Single-residue changes in a minibinder against SepF

The target is the cell division protein SepF from Streptosporangiales.

Target sequence: MMVKTLRPRDYNEALHVGHFFRNKRVPVVMDLTALPDDVAKQFVDFAAGLVFGRGGDMDRLAPKVFLLVPAGLARPAIVPDASPAG

Starting minibinder, 87 residues: SLKNFLRAFGKNAHIFIKWIEKNIESADKEDKKNLKKALKKLKKARKKIKKVLKNEKLGDESEEVLDLAEEIFEILDILNEYIDKNQ

Folding the sequences together gives this model.
């Protein structure tokens, strides 16, 4: 399964999250670690709206790393910290 | 929540406006038409967001919030189609 990882440096890249999640319909890893916390929260709020509008899921992989899974797709097998027993 | 989505979009709308205006300059005739449509809708949505968020009685499931979120999704669809065509 193809997964697109995005590490945004500014808010303009929110359009690219939309592009891959809505148009390309691939799972997206949003790595927000390069952003200030207030901008990261705005990204999360934006992404949550995308999921609401098109369906799917958004999971938190780490404090500032999120996985978006489009409706109808399985969750990718390679997910950081997804293994319950280390 | 949808209200948090509206707040995030409204706070950063100027960034999307600048992005659209820059892309209009180099766009072909059809893309210019679509980008100008998105720009007009975005400026209107920005005003509506301020009004909706000012009324604290409107919840996430209110028709006003849902309708405005759909308007924003229409704007995003236009922009994403442009990115897909020109990417």
């Amino acid at each position: 399964m193809m997964v697109k990882t995005l590490r945004p440096r500014d808010y303009n890249e929110a359009l690219h999250v939309g592009h891959f999640f809505r148009n390309k319909r691939v799972p997206v890893v949003m790595d927000l670690t390069a952003l200030p916390d207030d901008v990261a929260k705005q990204f999360v709020d934006f992404a949550a709206g995308l999921v609401f509008g098109r369906g799917g899921d958004m999971d938190r992989l780490a404090p500032k790393v999120f996985l978006l899974v489009p409706a109808g797709l399985a969750r990718p097998a390679i997910v950081p910290d997804a293994s319950p027993a280390g | 929540s949808l209200k948090n989505f509206l707040r995030a979009f409204g706070k950063n709308a100027h960034i999307f406006i600048k992005w659209i205006e820059k892309n209009i300059e180099s766009a072909d005739k059809e893309d210019k038409k679509n980008l100008k449509k998105a720009l007009k809708k975005l400026k209107k949505a920005r005003k509506k967001i301020k009004k909706v968020l000012k009324n604290e009685k409107l919840g996430d499931e209110s028709e006003e919030v849902l309708d405005l979120a759909e308007e924003i999704f229409e704007i995003l669809d236009i922009l994403n189609e442009y990115i897909d065509k020109n990417q």

All structures and outcomes described here are predicted by a model, and none comes from an experiment.

With the change F16H in helix 1 of the binder, the complex is predicted to stay about as stable as before. F16 rests against target Y11 and L15, and histidine keeps those contacts, while binder W19 gains one with target N12. A smaller, more polar ring appears to serve equally well here. The starting design remains the best design so far.

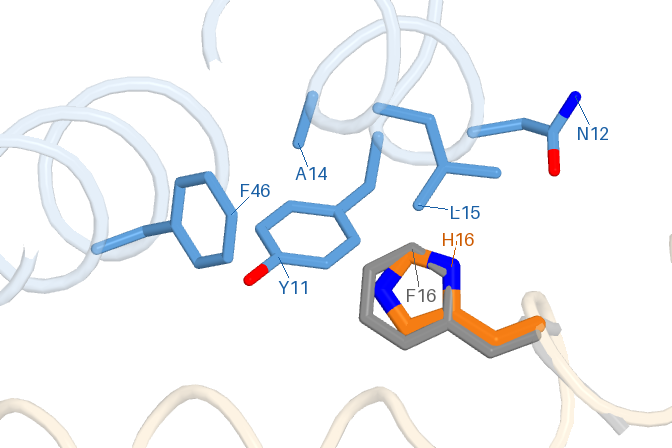
F16H, with the old side chain in gray, the new one in orange, and target Y11, N12, A14, L15 and F46 in blue. Here and below, any dashes link polar atoms that lie close in one sampled model; the text counts only contacts that most of the models share.

The L76M variant, set against the best design so far, is predicted to be a weaker binder of the target. In helix 3, binder L76 lies against target F46. Methionine keeps that contact and also reaches target L50, so the contacts alone do not explain the decline. One possibility is that branched leucine fits this hydrophobic patch at less cost than a flexible methionine. L76 is retained.

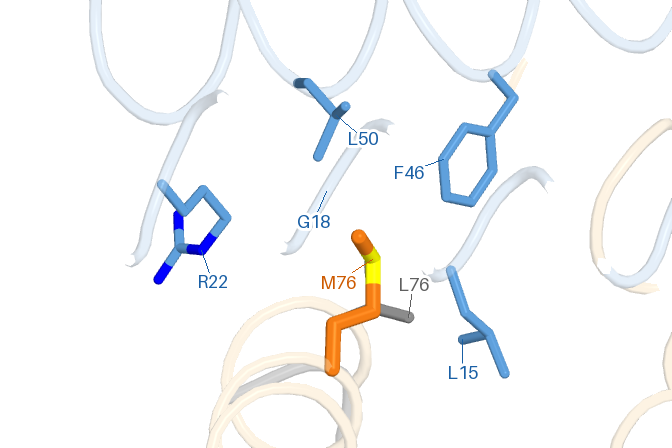
L76M with target L15, G18, R22, F46 and L50.

If N4R is made, the resulting binder is expected to roughly match the best design so far. N4, in helix 1, touches target D45. Arginine does too, but it forms no salt bridge and brings its positive charge close to target K41. Any attraction to the aspartate may be offset by repulsion from the lysine, and the change is not kept.

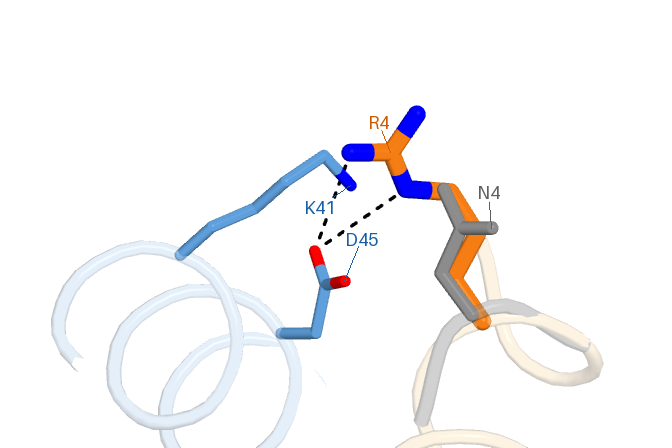
N4R beside target K41 and D45.

The next variant carries F16V, and modelled binding to the target holds steady. Valine stays in contact with target Y11 but no longer reaches target L15. Together with the histidine variant, this suggests that binder position 16 does not need a large aromatic ring. Since valine offers no clear gain, F16 stays.

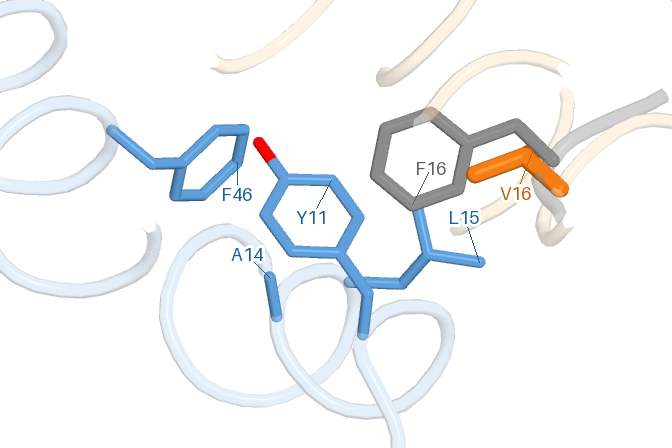
F16V with target Y11, A14, L15 and F46.

Owing to D77L, the predicted complex weakens greatly. D77, in binder helix 3, forms salt bridges with target R22 and R54. Leucine cannot pair with these arginines, and the variant is not placed reliably on the target, so its new contacts cannot be described. The aspartate probably anchors helix 3 to this basic patch, and it is retained.

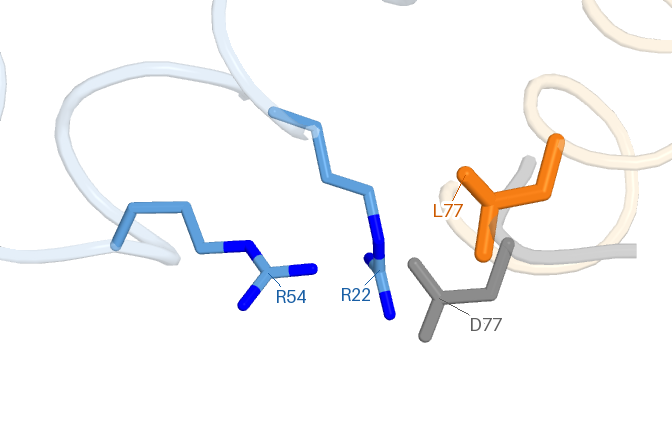
D77L near target R22 and R54.

Compared with the best design so far, the K11L variant is computed to be a roughly equivalent binder. K11, in helix 1, lies along target Q42, whereas the shorter leucine only grazes it. Neither that contact nor the positive charge seems to contribute much. The change is set aside.

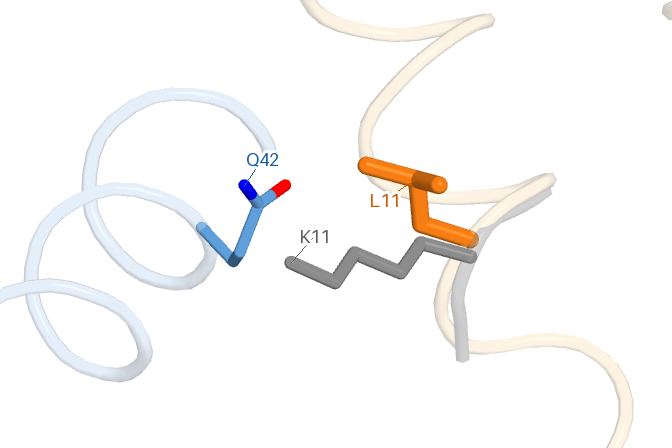
K11L beside target Q42.

If D84E goes ahead, predicted binding is about level with that of the best design so far. Near the end of binder helix 3, D84 contacts target H19 and forms a salt bridge with target K24. Glutamate preserves these interactions and adds a hydrogen bond to H19. Binder W19 also meets target N12, and binder I83 meets target H16. The additions bring no clear benefit, perhaps because either acid already supplies the charge pairing, and D84 stays.

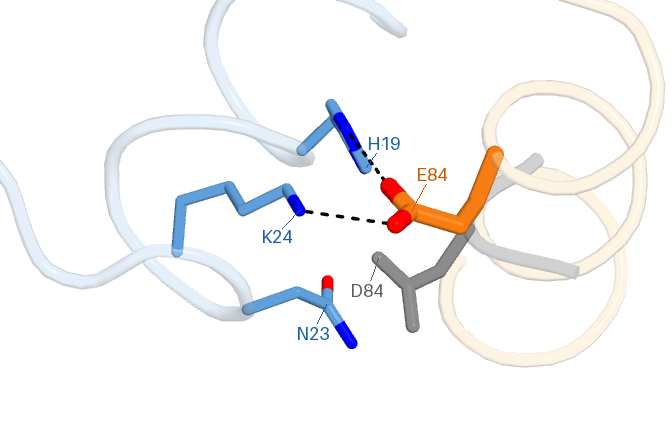
D84E with target H19, N23 and K24.

When L66R is tried, binding to the target changes little, according to the model. L66, in binder helix 3, leans on target F52, while arginine finds no lasting partner. Target Q42 also loses its contact with binder K11 and its hydrogen bond with binder N12. These interactions therefore look dispensable. The starting design is still the best design so far.

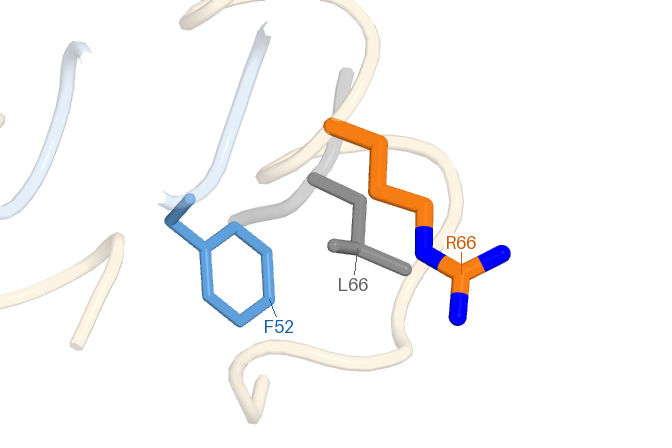
L66R near target F52.

Owing to Q87E, the modelled complex strengthens. Position 87 is the binder's last residue, in the tail after helix 3, and neither glutamine nor glutamate holds a persistent contact with the target in this comparison. Elsewhere, binder W19 gains contact with target N12, while binder K11 and N12 lose their interactions with target Q42. Similar shifts occur in earlier variants without benefit, so the contacts do not account for the gain. Added negative charge may help at a distance, given target R22, K24 and R54. Q87E is carried forward, giving a new best design so far.

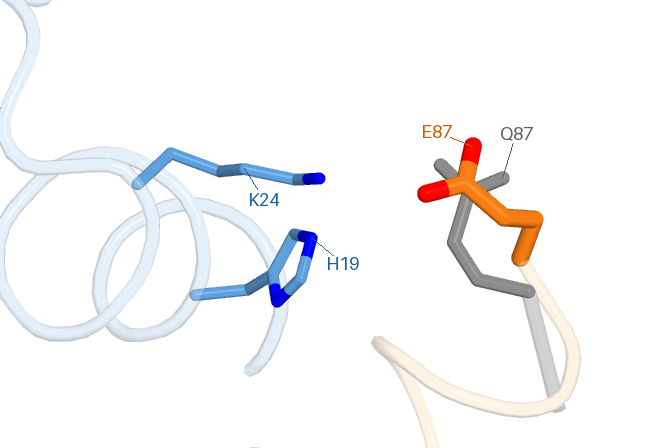
Q87E with target H19 and K24.

The L2F variant, set against this new best, is predicted to bind the target about equally well. At the start of binder helix 1, leucine and phenylalanine each sit against target F52. With the ring present, binder L66 loses its own contact with F52, so the larger residue may simply trade one hydrophobic contact for another. L2 is kept.

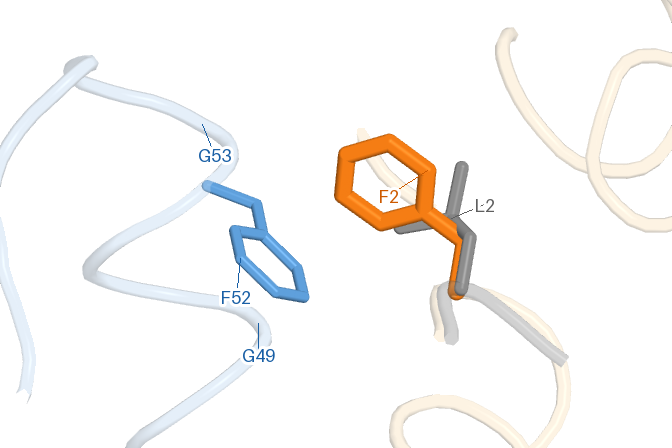
L2F with target G49, F52 and G53.

If A8S is introduced, the variant is expected to be on a par with the best design so far. A8, in binder helix 1, sits against target Q42. Serine keeps that contact and forms hydrogen bonds to target Y11 and the backbone of Q42, and binder K11 and N12 regain their interactions with Q42. However, binder F16, W19 and L79 lose contact with target A14, N12 and L15, respectively. The polar gains may be balanced by the lost packing, and the change is not adopted.

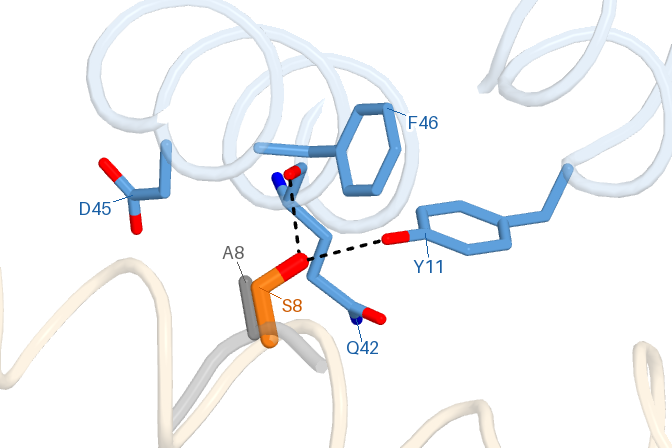
A8S among target Y11, Q42, D45 and F46.

With A8L tried at the same position, predicted binding drops sharply. Leucine touches target Y11, D45 and F46 as well as Q42, but binder N4, F16 and L66 come away from target D45, A14 and F52, respectively. Since alanine and serine are both accommodated, the likely cause is size, with leucine wedging the surfaces apart even as it touches more neighbors. A8 is retained.

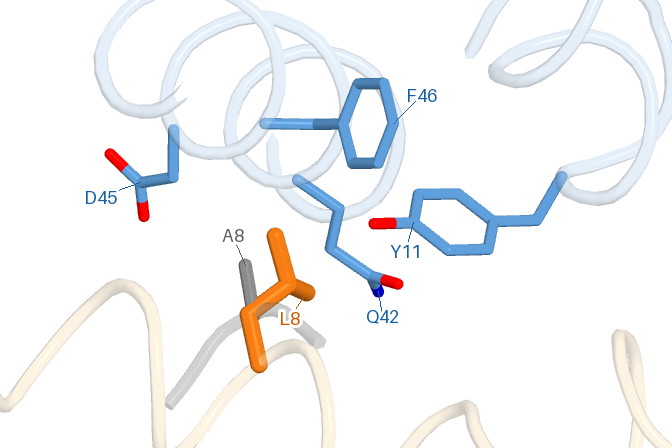
A8L among target Y11, Q42, D45 and F46.

As a result of I83T, the computed complex weakens. I83, late in binder helix 3, covers target L15 and H19, whereas threonine only brushes L15. Binder F16 also loses target A14, and binder L66 loses target F52. The smaller, more polar side chain probably offers too little nonpolar surface for the leucine and the histidine ring opposite it. I83 stays.

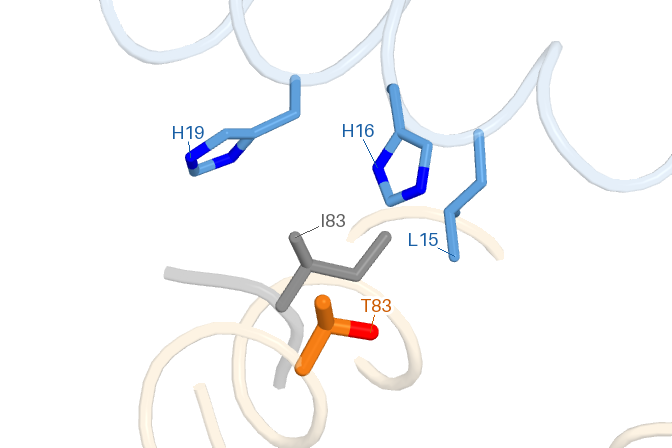
I83T with target L15, H16 and H19.

The F73S variant, relative to the best design so far, is predicted to bind the target more weakly. In binder helix 3, F73 lies against target R22, G49 and G53. Serine gives up this packing, leaving a backbone-mediated hydrogen bond with R22, and binder F16 loses target A14. Glycines leave an open, shallow surface on a helix, which a broad ring can presumably cover and serine cannot. F73 is retained.

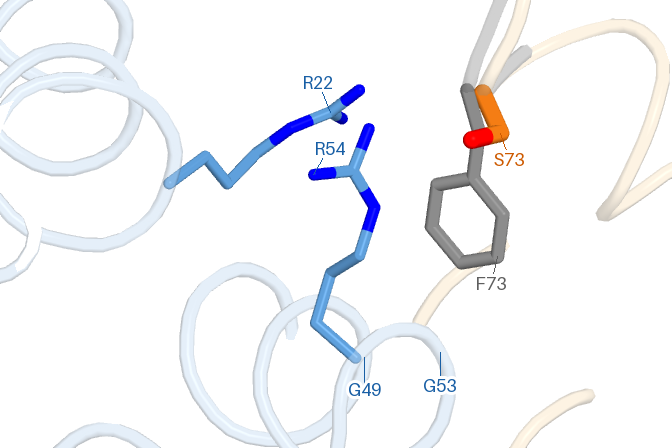
F73S with target R22, G49, G53 and R54.

If N80E goes ahead, the best design so far is predicted to be outperformed by a wide margin. N80, in binder helix 3, rests on target H19. Glutamate extends across target G18, H19, R22 and N23, makes a backbone-mediated hydrogen bond with H19 and forms a salt bridge with R22. Binder I83 also gains contact with target H16. Greater reach and negative charge probably act together, placing another acid at the arginine that binder D77 already engages. N80E is carried forward alongside Q87E.

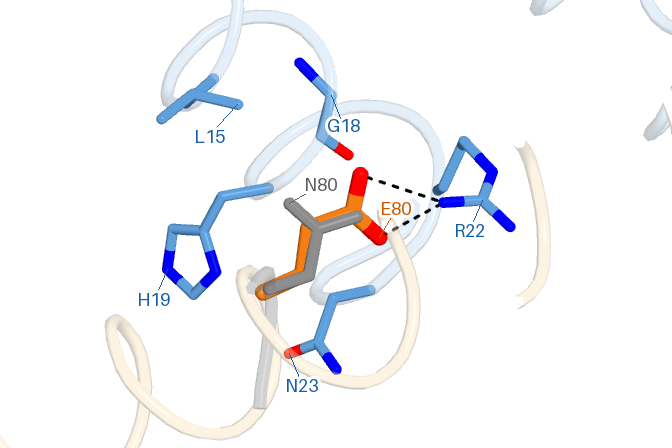
N80E with target L15, G18, H19, R22 and N23.

When E87K is tried, binding to the target drops, according to the model. In the best design so far, which now contains E80, binder E87 forms a hydrogen bond with target H16. Lysine loses it and settles on no other target residue. Because glutamate also improves on glutamine without a direct contact, a preference for negative charge would fit both results at this position. E87 is kept.

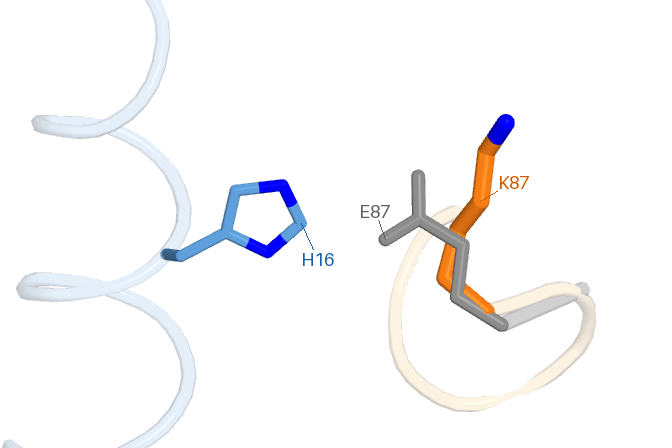
E87K near target H16.

The best design overall carries N80E and Q87E. It is predicted to bind far better than the starting design, and its interface is modelled with confidence.

Final sequence: SLKNFLRAFGKNAHIFIKWIEKNIESADKEDKKNLKKALKKLKKARKKIKKVLKNEKLGDESEEVLDLAEEIFEILDILEEYIDKNE

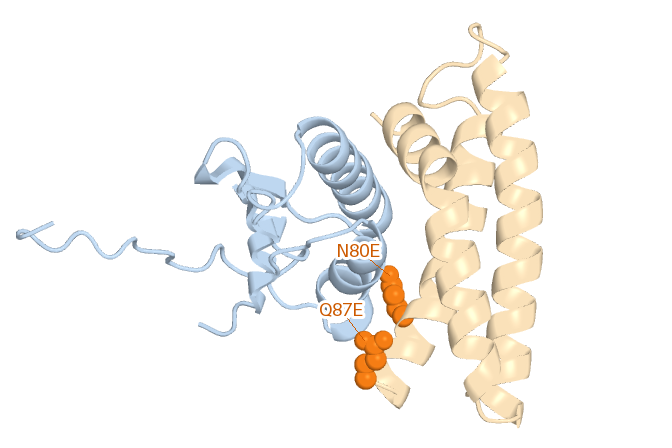
The whole final complex, with the target in pale blue, the binder in pale orange, and the side chains from N80E and Q87E as orange spheres.

Against SepF, the predictions favor a binder whose helix 3 presents acidic side chains to the target's basic patch. Binder D77, paired with target R22 and R54, and binder E80, reaching target R22 and its neighbors, appear to carry much of the interface. Either acid suits binder position 84 opposite target K24, and glutamate is favored at position 87. Beside these charges, the predictions favor well-fitted hydrophobic residues on the binder: the ring of F73 over target G49 and G53, L76 against target F46, and I83 against target L15 and H19. In helix 1, they favor a small residue, alanine or serine, at position 8 opposite target Q42.

The changes to avoid, by the same predictions, are a hydrophobic replacement for the acid at binder position 77, bulk at 8, small polar residues at 73 or 83, methionine at 76 and positive charge at 87. Binder positions 2, 4, 11, 16 and 66 tolerate the replacements tried but gain nothing clear from them. Additional contacts do not by themselves improve predicted binding, which seems to depend more on matching the target's charge and the space it leaves.